The target is Carboxypeptidase regulatory-like domain-containing protein.

Target sequence: MMMLGCSLALGASAVHGVNLAAQRGPVQRVVQGKVTDKGDAAVNGAVVYLKDDHTMAVKSFITQADGTYRFGQLAQNTDYELWAESNGKKSSTKTISSFDSKNSFQINLKVDTSK

Starting minibinder sequence: SYLERFLEYIERFLEERGLSEEAAEEILENPEKREEFWEEMNEAENEFMEENAEEEVSPEELQRLAEALVRAFEKAETPEDLINLREFLVEELQ

Predicted complex (target, then binder):
């Protein structure tokens, strides 16, 4: 077992108090928000889609009664398209630009459920 | 089988979660656990979609699957219902 070598693993806990853990890790983006209808009521069972314009991969998030969604661990060096669908209706598409300086996005989506 | 593989994936997600009657009861009664479980389910669905991205699935089929999953989850009122979510999902998709 090479683990018994002169490893300094025990010392790692001792340096915890220097507050190095307060530093953020690699920059990762978060997009979150709520899906509502035109009356601002939360939409249960909406599907929020997030498309990576570089890879063309699509992620989804299915809302519950509070209408919220969240996508974490997103890359900052690509563009994303974001929209919601419910009962055959689609929201407008929002863009998260790689040139935007923010890494945390609060974006609400409205699904037009007009008759 | 895309649908069959998705159902197997959901069953596996439930097994790996170790969804006991005790865990299912917590999810049903604790809003924070319910939200956490739902986020984990969405992560699992995305992992499945990434692993199966080579298959062509229509947007309509994806929406039907998503709606069925929500309906199955909403119908789960007991720990047993949540443990048997795969069976509820099959019913919603027929």

Every structure and binding outcome described here comes from computation, not from experiment.

## Variant 1

The Asn46Ser, Phe73Ser variant of the binder is predicted to engage the target far less strongly than the starting design, our first running best. In the starting binder, Asn46 on helix 3 lies against target Lys59 and hydrogen-bonds to the backbone of target Ser60, while Phe73 on helix 4 rests on target Gln64. The variant cannot be placed reliably on the target. Serine may be too short for either job, but the two effects cannot be separated.

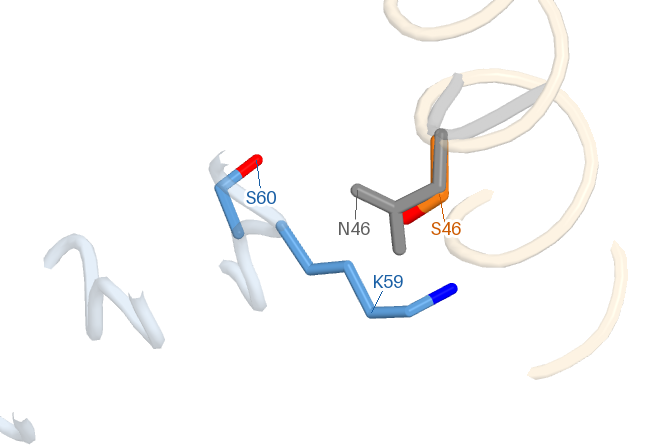
Asn46Ser overlaid on the earlier pose, with the old side chain gray, the new one orange, and target Lys59 and Ser60 blue. Only one of the repeated predictions is pictured each time, with dashes for its possible hydrogen bonds; only those that persist from model to model count as bonds in the text.

## Variant 2

With Asn42Ile and Gln63Asn in place, predicted binding falls sharply. Binder Asn42 on helix 3 contacts target Phe61 and hydrogen-bonds to the backbone of target Ile62, whereas binder Gln63 on helix 4 only grazes target Glu85. No dependable complex emerges. Isoleucine has no polar side-chain group to offer a strand backbone, which may contribute to the loss.

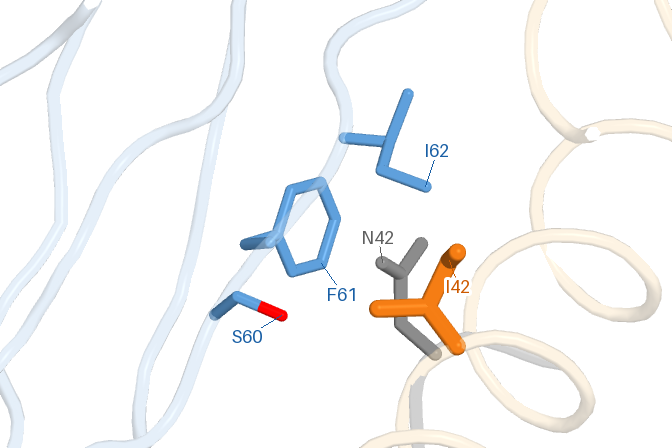
Asn42Ile overlaid on the earlier pose, beside target Ser60, Phe61 and Ile62.

## Variant 3

Carrying Glu67Asn and Leu89Phe, the binder forms a predicted interaction far stronger than that of the running best. On helix 4, Glu67 only brushes target Asn87, but Asn67 hydrogen-bonds to it. Binder Gln63 now also contacts target Asn87 and bonds to its backbone, and binder Leu62 meets target Val47.

A shorter, neutral amide may let helix 4 settle against this target loop. Binder position 89 on helix 5 has no lasting target contact before or after, though an indirect effect is possible. Both mutations are carried forward.

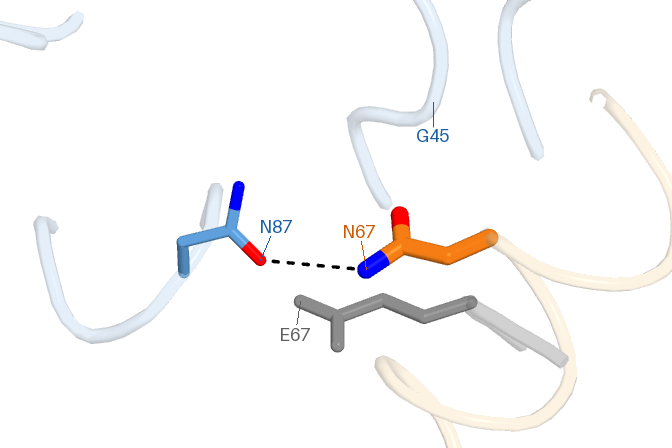
Glu67Asn with target Gly45 and Asn87.

## Variant 4

The Arg5Lys, Val70Met variant is expected to engage the target much less strongly than the running best. Binder Arg5 on helix 1 makes no regular target contact, while Val70 on helix 4 lightly touches target Asn44, Gly45, Ile62 and Thr63. The longer methionine might crowd that space, although the variant's placement is too uncertain to show this.

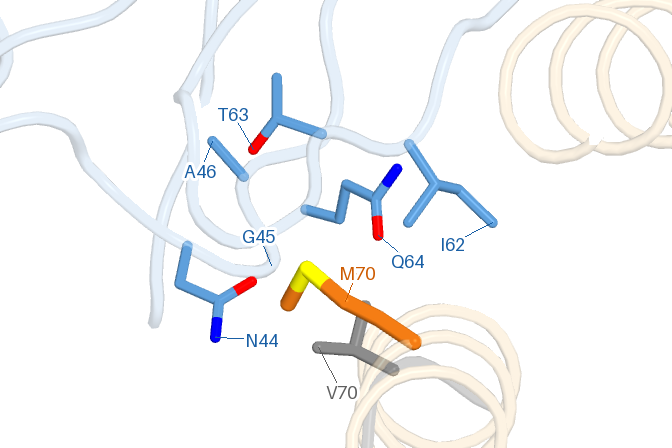
Val70Met overlaid on the earlier pose, near target Asn44, Gly45, Ile62 and Thr63.

## Variant 5

With Glu39Val and Asn67His in place, modelled binding falls steeply. On binder helix 3, Val39 keeps the contact that glutamate makes with target Phe61. His67 gives up the bond to target Asn87 and instead lies against target Gly45, bonding to its backbone.

Meanwhile, binder Gln63 loses its own bond to that backbone, binder Glu45 its bond to target Ser60, and binder Leu62 its contact with target Val47. A new hydrogen bond can thus come with losses across the interface.

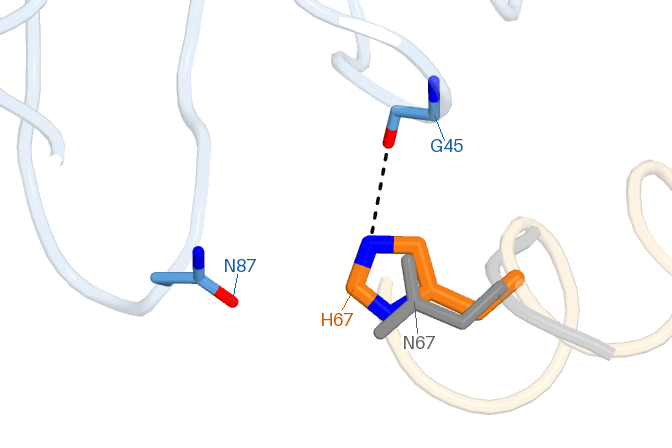
Asn67His with target Gly45 and Asn87.

## Variant 6

Carrying Gln63Ile and Phe73Leu, the binder forms a computed interaction far weaker than that of the running best. Binder Gln63 sits against target Ser86 and Asn87 and bonds to the backbones of target Gly45 and Asn87, a bridge an isoleucine side chain cannot build. Leu73 removes the aromatic face next to target Gln64. Either loss could explain why no reliable bound arrangement is found.

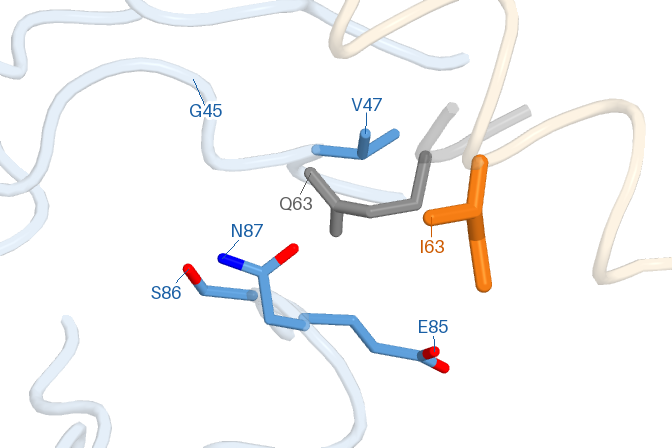
Gln63Ile overlaid on the earlier pose, near target Gly45, Ser86 and Asn87.

## Variant 7

The Trp38Gln, Glu74Asp variant is predicted to engage the target far less strongly than the running best. Binder Trp38 on helix 3 spreads over target Phe61, Ile62 and Gln64 and bonds to the Ile62 backbone, while Glu74 on helix 4 bonds to target Asn44. The variant's position on the target is unresolved. Glutamine plausibly lacks the indole's breadth, and aspartate keeps the charge but may lack the reach.

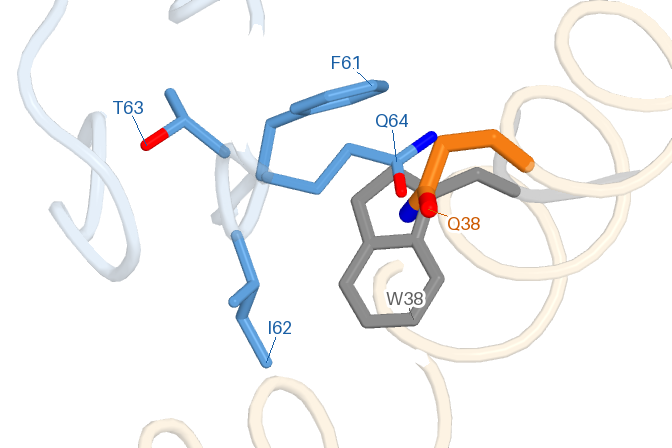
Trp38Gln overlaid on the earlier pose, beside target Phe61, Ile62 and Gln64.

## Variant 8

With Phe6Lys and Asn67Arg in place, predicted binding drops far below the running best. On binder helix 1, Lys6 loses phenylalanine's faint contact with target Ile62. Arg67 bonds to target Ser86 and Asn87, and binder Glu39, Asn46 and Val70 gain contacts with target Arg70, Ser60 and Gln64, respectively. However, binder Glu45 lets go of target Ser60, and binder Leu62 of target Val47.

These mixed changes do not explain so large a drop. One possibility is that replacing an aromatic ring with a charge unsettles the binder's own fold.

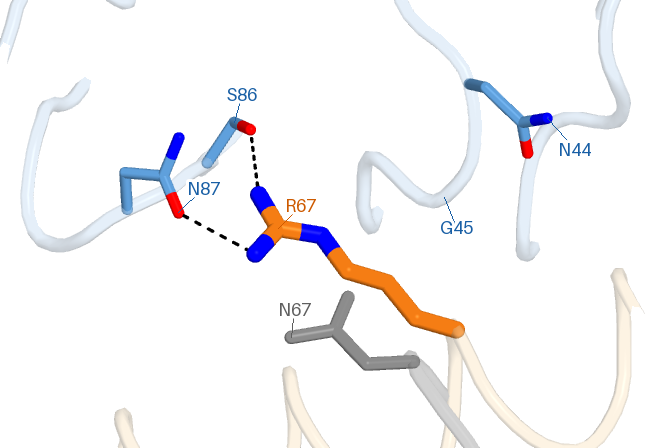
Asn67Arg with target Asn44, Gly45, Ser86 and Asn87.

## Variant 9

Carrying Asn46Asp and Val70Ala, the binder forms a modelled interaction much weaker than that of the running best, with no trustworthy bound geometry. Aspartate resembles asparagine in shape, but its charged side chain cannot donate a hydrogen bond, which may matter at the backbone of target Ser60. Ala70 also offers less surface toward target Gly45 and Ile62.

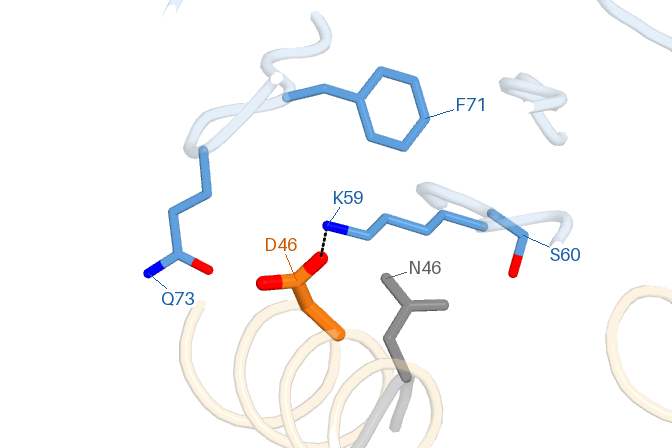
Asn46Asp with target Lys59, Ser60, Phe71 and Gln73.

## Variant 10

The Trp38Val, Val70Lys variant is expected to engage the target far less strongly than the running best. Valine can reproduce neither tryptophan's broad cover of target Phe61, Ile62 and Gln64 nor its hydrogen bond. Lysine brings length and charge to a spot held by a small nonpolar group. Both are plausible causes, and the complex is too uncertain to inspect.

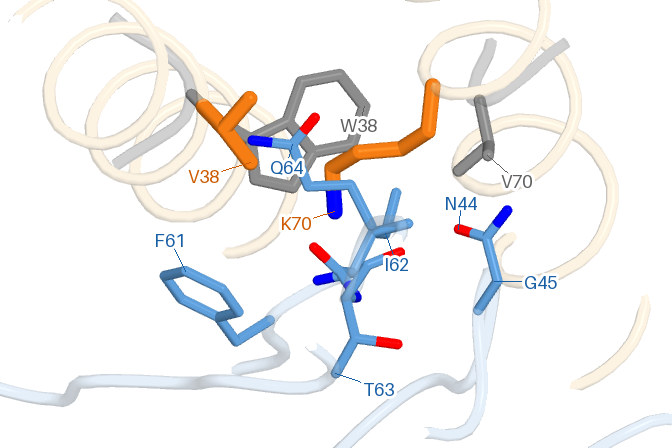
Trp38Val and Val70Lys overlaid on the earlier pose, near target Asn44, Gly45, Phe61, Ile62 and Gln64.

## Variant 11

With Glu45His and Val70Met in place, computed binding falls sharply. On binder helix 3, His45 only skims target Ser60, to which glutamate hydrogen-bonds. Met70 presses against target Asn44 and Gly45, and binder Glu50 gains a salt bridge to target Lys59, but binder Gln63 no longer nestles against target Asn87. Both Met70 variants fare badly, suggesting that extra bulk here is unhelpful, though neither tests it alone.

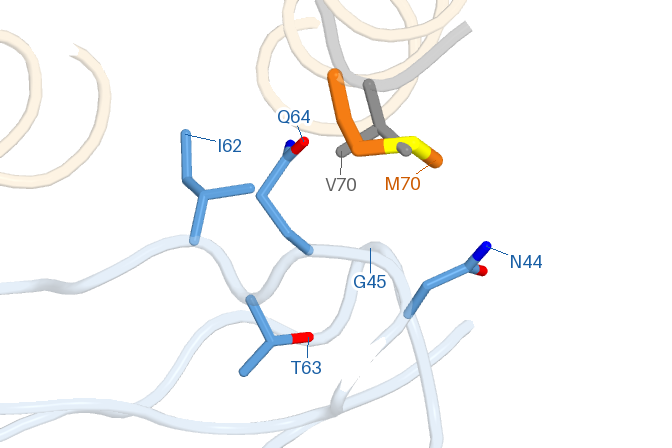
Val70Met with target Asn44, Gly45, Ile62, Thr63 and Gln64.

## Variant 12

Carrying Glu39Trp and Asn67Ser, the binder forms a predicted interaction weaker than that of the running best. Binder position 39 trades target Phe61 for target Arg70. Ser67 loses the bond to target Asn87 and only grazes target Gly45. Binder Glu74 gains a bond to the backbone of target Ala65, while binder Gln63 loses its close fit against target Asn87. The new contacts apparently do not repay the old ones.

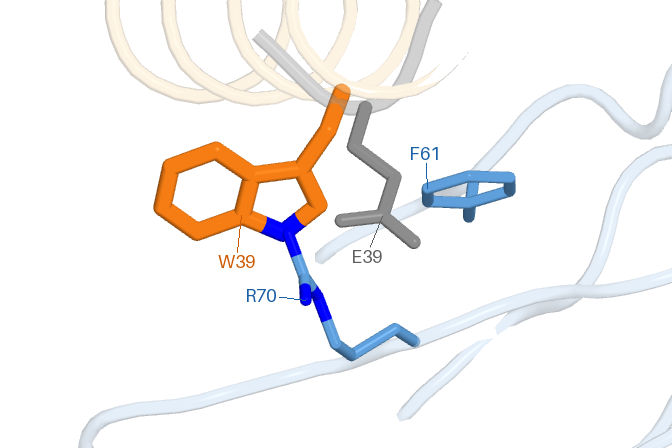
Glu39Trp with target Phe61 and Arg70.

## Variant 13

The Leu7Ala, Glu45His variant is predicted to engage the target more strongly than the running best, and both mutations are kept. Binder position 7 on helix 1 has no persistent target contact in either form, and this time His45 preserves the bond to target Ser60. Binder Glu35 no longer sits close to the like-charged target Asp66, which may relieve repulsion.

Yet binder Leu62 loses target Val47 and binder Asn67 loses its bond to target Asn87, so contacts explain the gain only partly. Since His45 is tolerated here, Met70 becomes the likelier cause of the drop in variant 11.

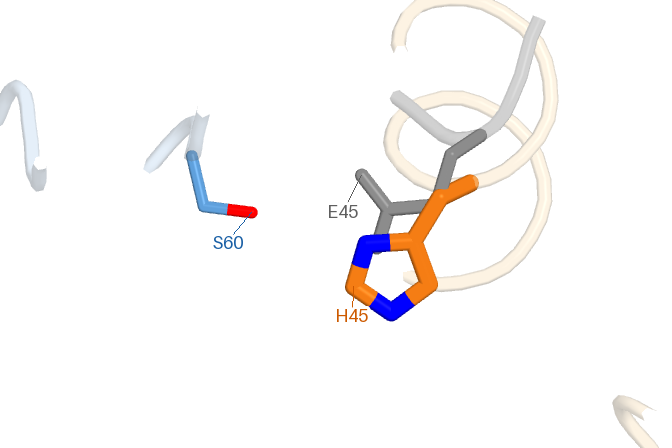
Glu45His with target Ser60.

## Variant 14

With Met41Leu and Glu56Pro in place, modelled binding rises, and this becomes the running best. Neither binder position 41 on helix 3 nor position 56 in a loop holds a target contact before or after, but binder Leu62 regains target Val47. The benefit is probably indirect: proline may stiffen the loop, or leucine may adjust how the helices fit together.

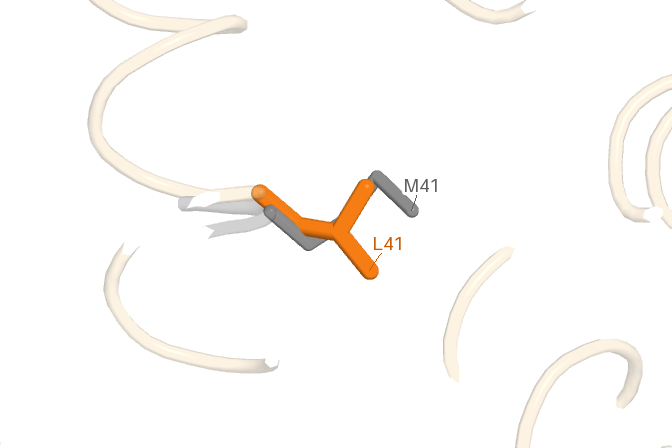
Met41Leu, with no target residue near enough to be drawn.

## Variant 15

Carrying Ile83Arg and Glu91Arg, the binder forms a computed interaction that roughly matches that of the running best. Both positions lie on helix 5, and neither the old nor the new side chains engage the target consistently. Added positive charge here seems to matter little, and the pair is not kept.

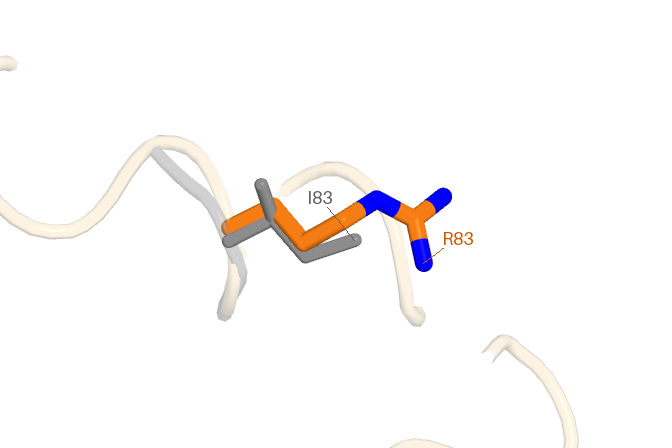
Ile83Arg, with no target residue near enough to be drawn.

## Variant 16

The Asn42Tyr, Pro59Tyr variant is expected to engage the target much less strongly than the running best. Binder Tyr42 meets target Gly45 and Ile62 but lacks asparagine's backbone bond. On helix 4, Pro59 only brushes target Tyr49 and Glu85, whereas Tyr59 lies against target Tyr49, Val58 and Trp83 and bonds to Glu85.

The binder shifts: its Trp38 and Glu39 leave target Phe61, and Trp38 loses its bond to target Ile62. The added aromatic contacts appear to come at the cost of helix 3's alignment.

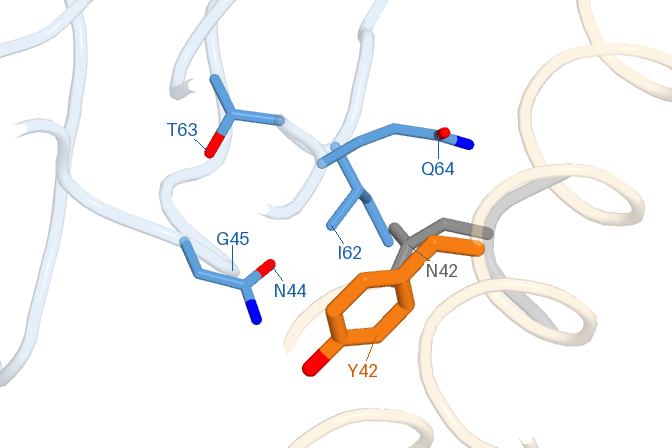
Asn42Tyr near target Gly45, Ile62 and Gln64, with the old binder overlaid on the new pose.

## Variant 17

With Asn42Leu and Phe73Arg in place, predicted binding falls far below the running best. Binder Leu42 contacts target Ile62 and Gln64 without the backbone bond, and Arg73 leaves target Gln64 for a glancing contact with target Ala65. The binder shifts again, so that its Asn46 bonds to the target Ile62 backbone while Trp38 loses target Phe61 and Ile62. Asn42 may help set the register along this strand, although every replacement comes with a second mutation.

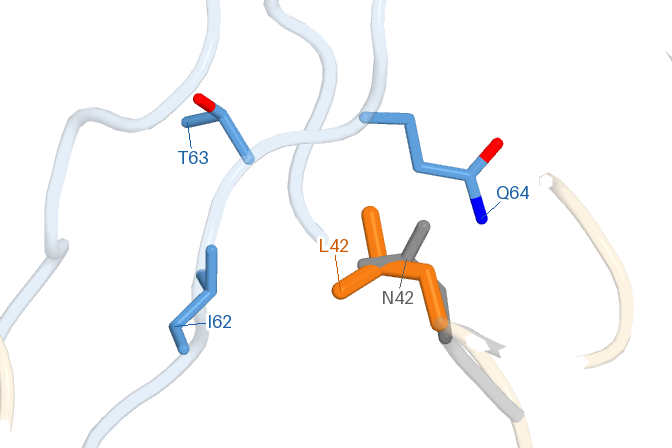
Asn42Leu near target Ile62, Thr63 and Gln64, with the old binder overlaid on the new pose.

## What the predictions favor

The overall best is variant 14, which carries Leu7Ala, Met41Leu, Glu45His, Glu56Pro, Glu67Asn and Leu89Phe. Its interface is confidently modelled, and its predicted binding is far stronger than that of the starting design.

Final sequence: SYLERFAEYIERFLEERGLSEEAAEEILENPEKREEFWEELNEAHNEFMEENAEEPVSPEELQRLANALVRAFEKAETPEDLINLREFFVEELQ

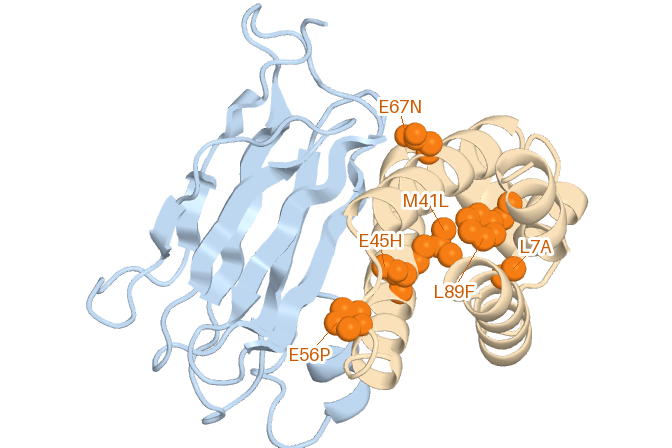
The whole final complex, with the target pale blue, the binder pale orange and side chains that differ from the start as orange spheres.

On helix 3, the predictions favor side chains that both cover the target strand and hydrogen-bond to its backbone. A large aromatic donor, Trp38, spans target Phe61, Ile62 and Gln64. The compact amides Asn42 and Asn46 bond to target Ile62 and Ser60, respectively, and Glu39 lies against target Phe61.

On helix 4, they favor nonpolar Leu62 against target Val47 and Tyr49, small Ala66 against target Ile62, and aromatic Phe73 against target Gln64. Long polar side chains reach the target loops: Gln63 bonds to target Gly45 and Asn87, and Glu74 to target Asn44. Designs with asparagine at binder position 67 and valine at 70 fare best, although neither is a main contact in the final complex.

Because mutations come in pairs, the cautions are inferences. The predictions disfavor shrinking binder Trp38, replacing Phe73, disturbing the amides at 42, 46 and 63, or changing the size of Val70. They also disfavor new contacts that come with helix 3 slipping along the target strand.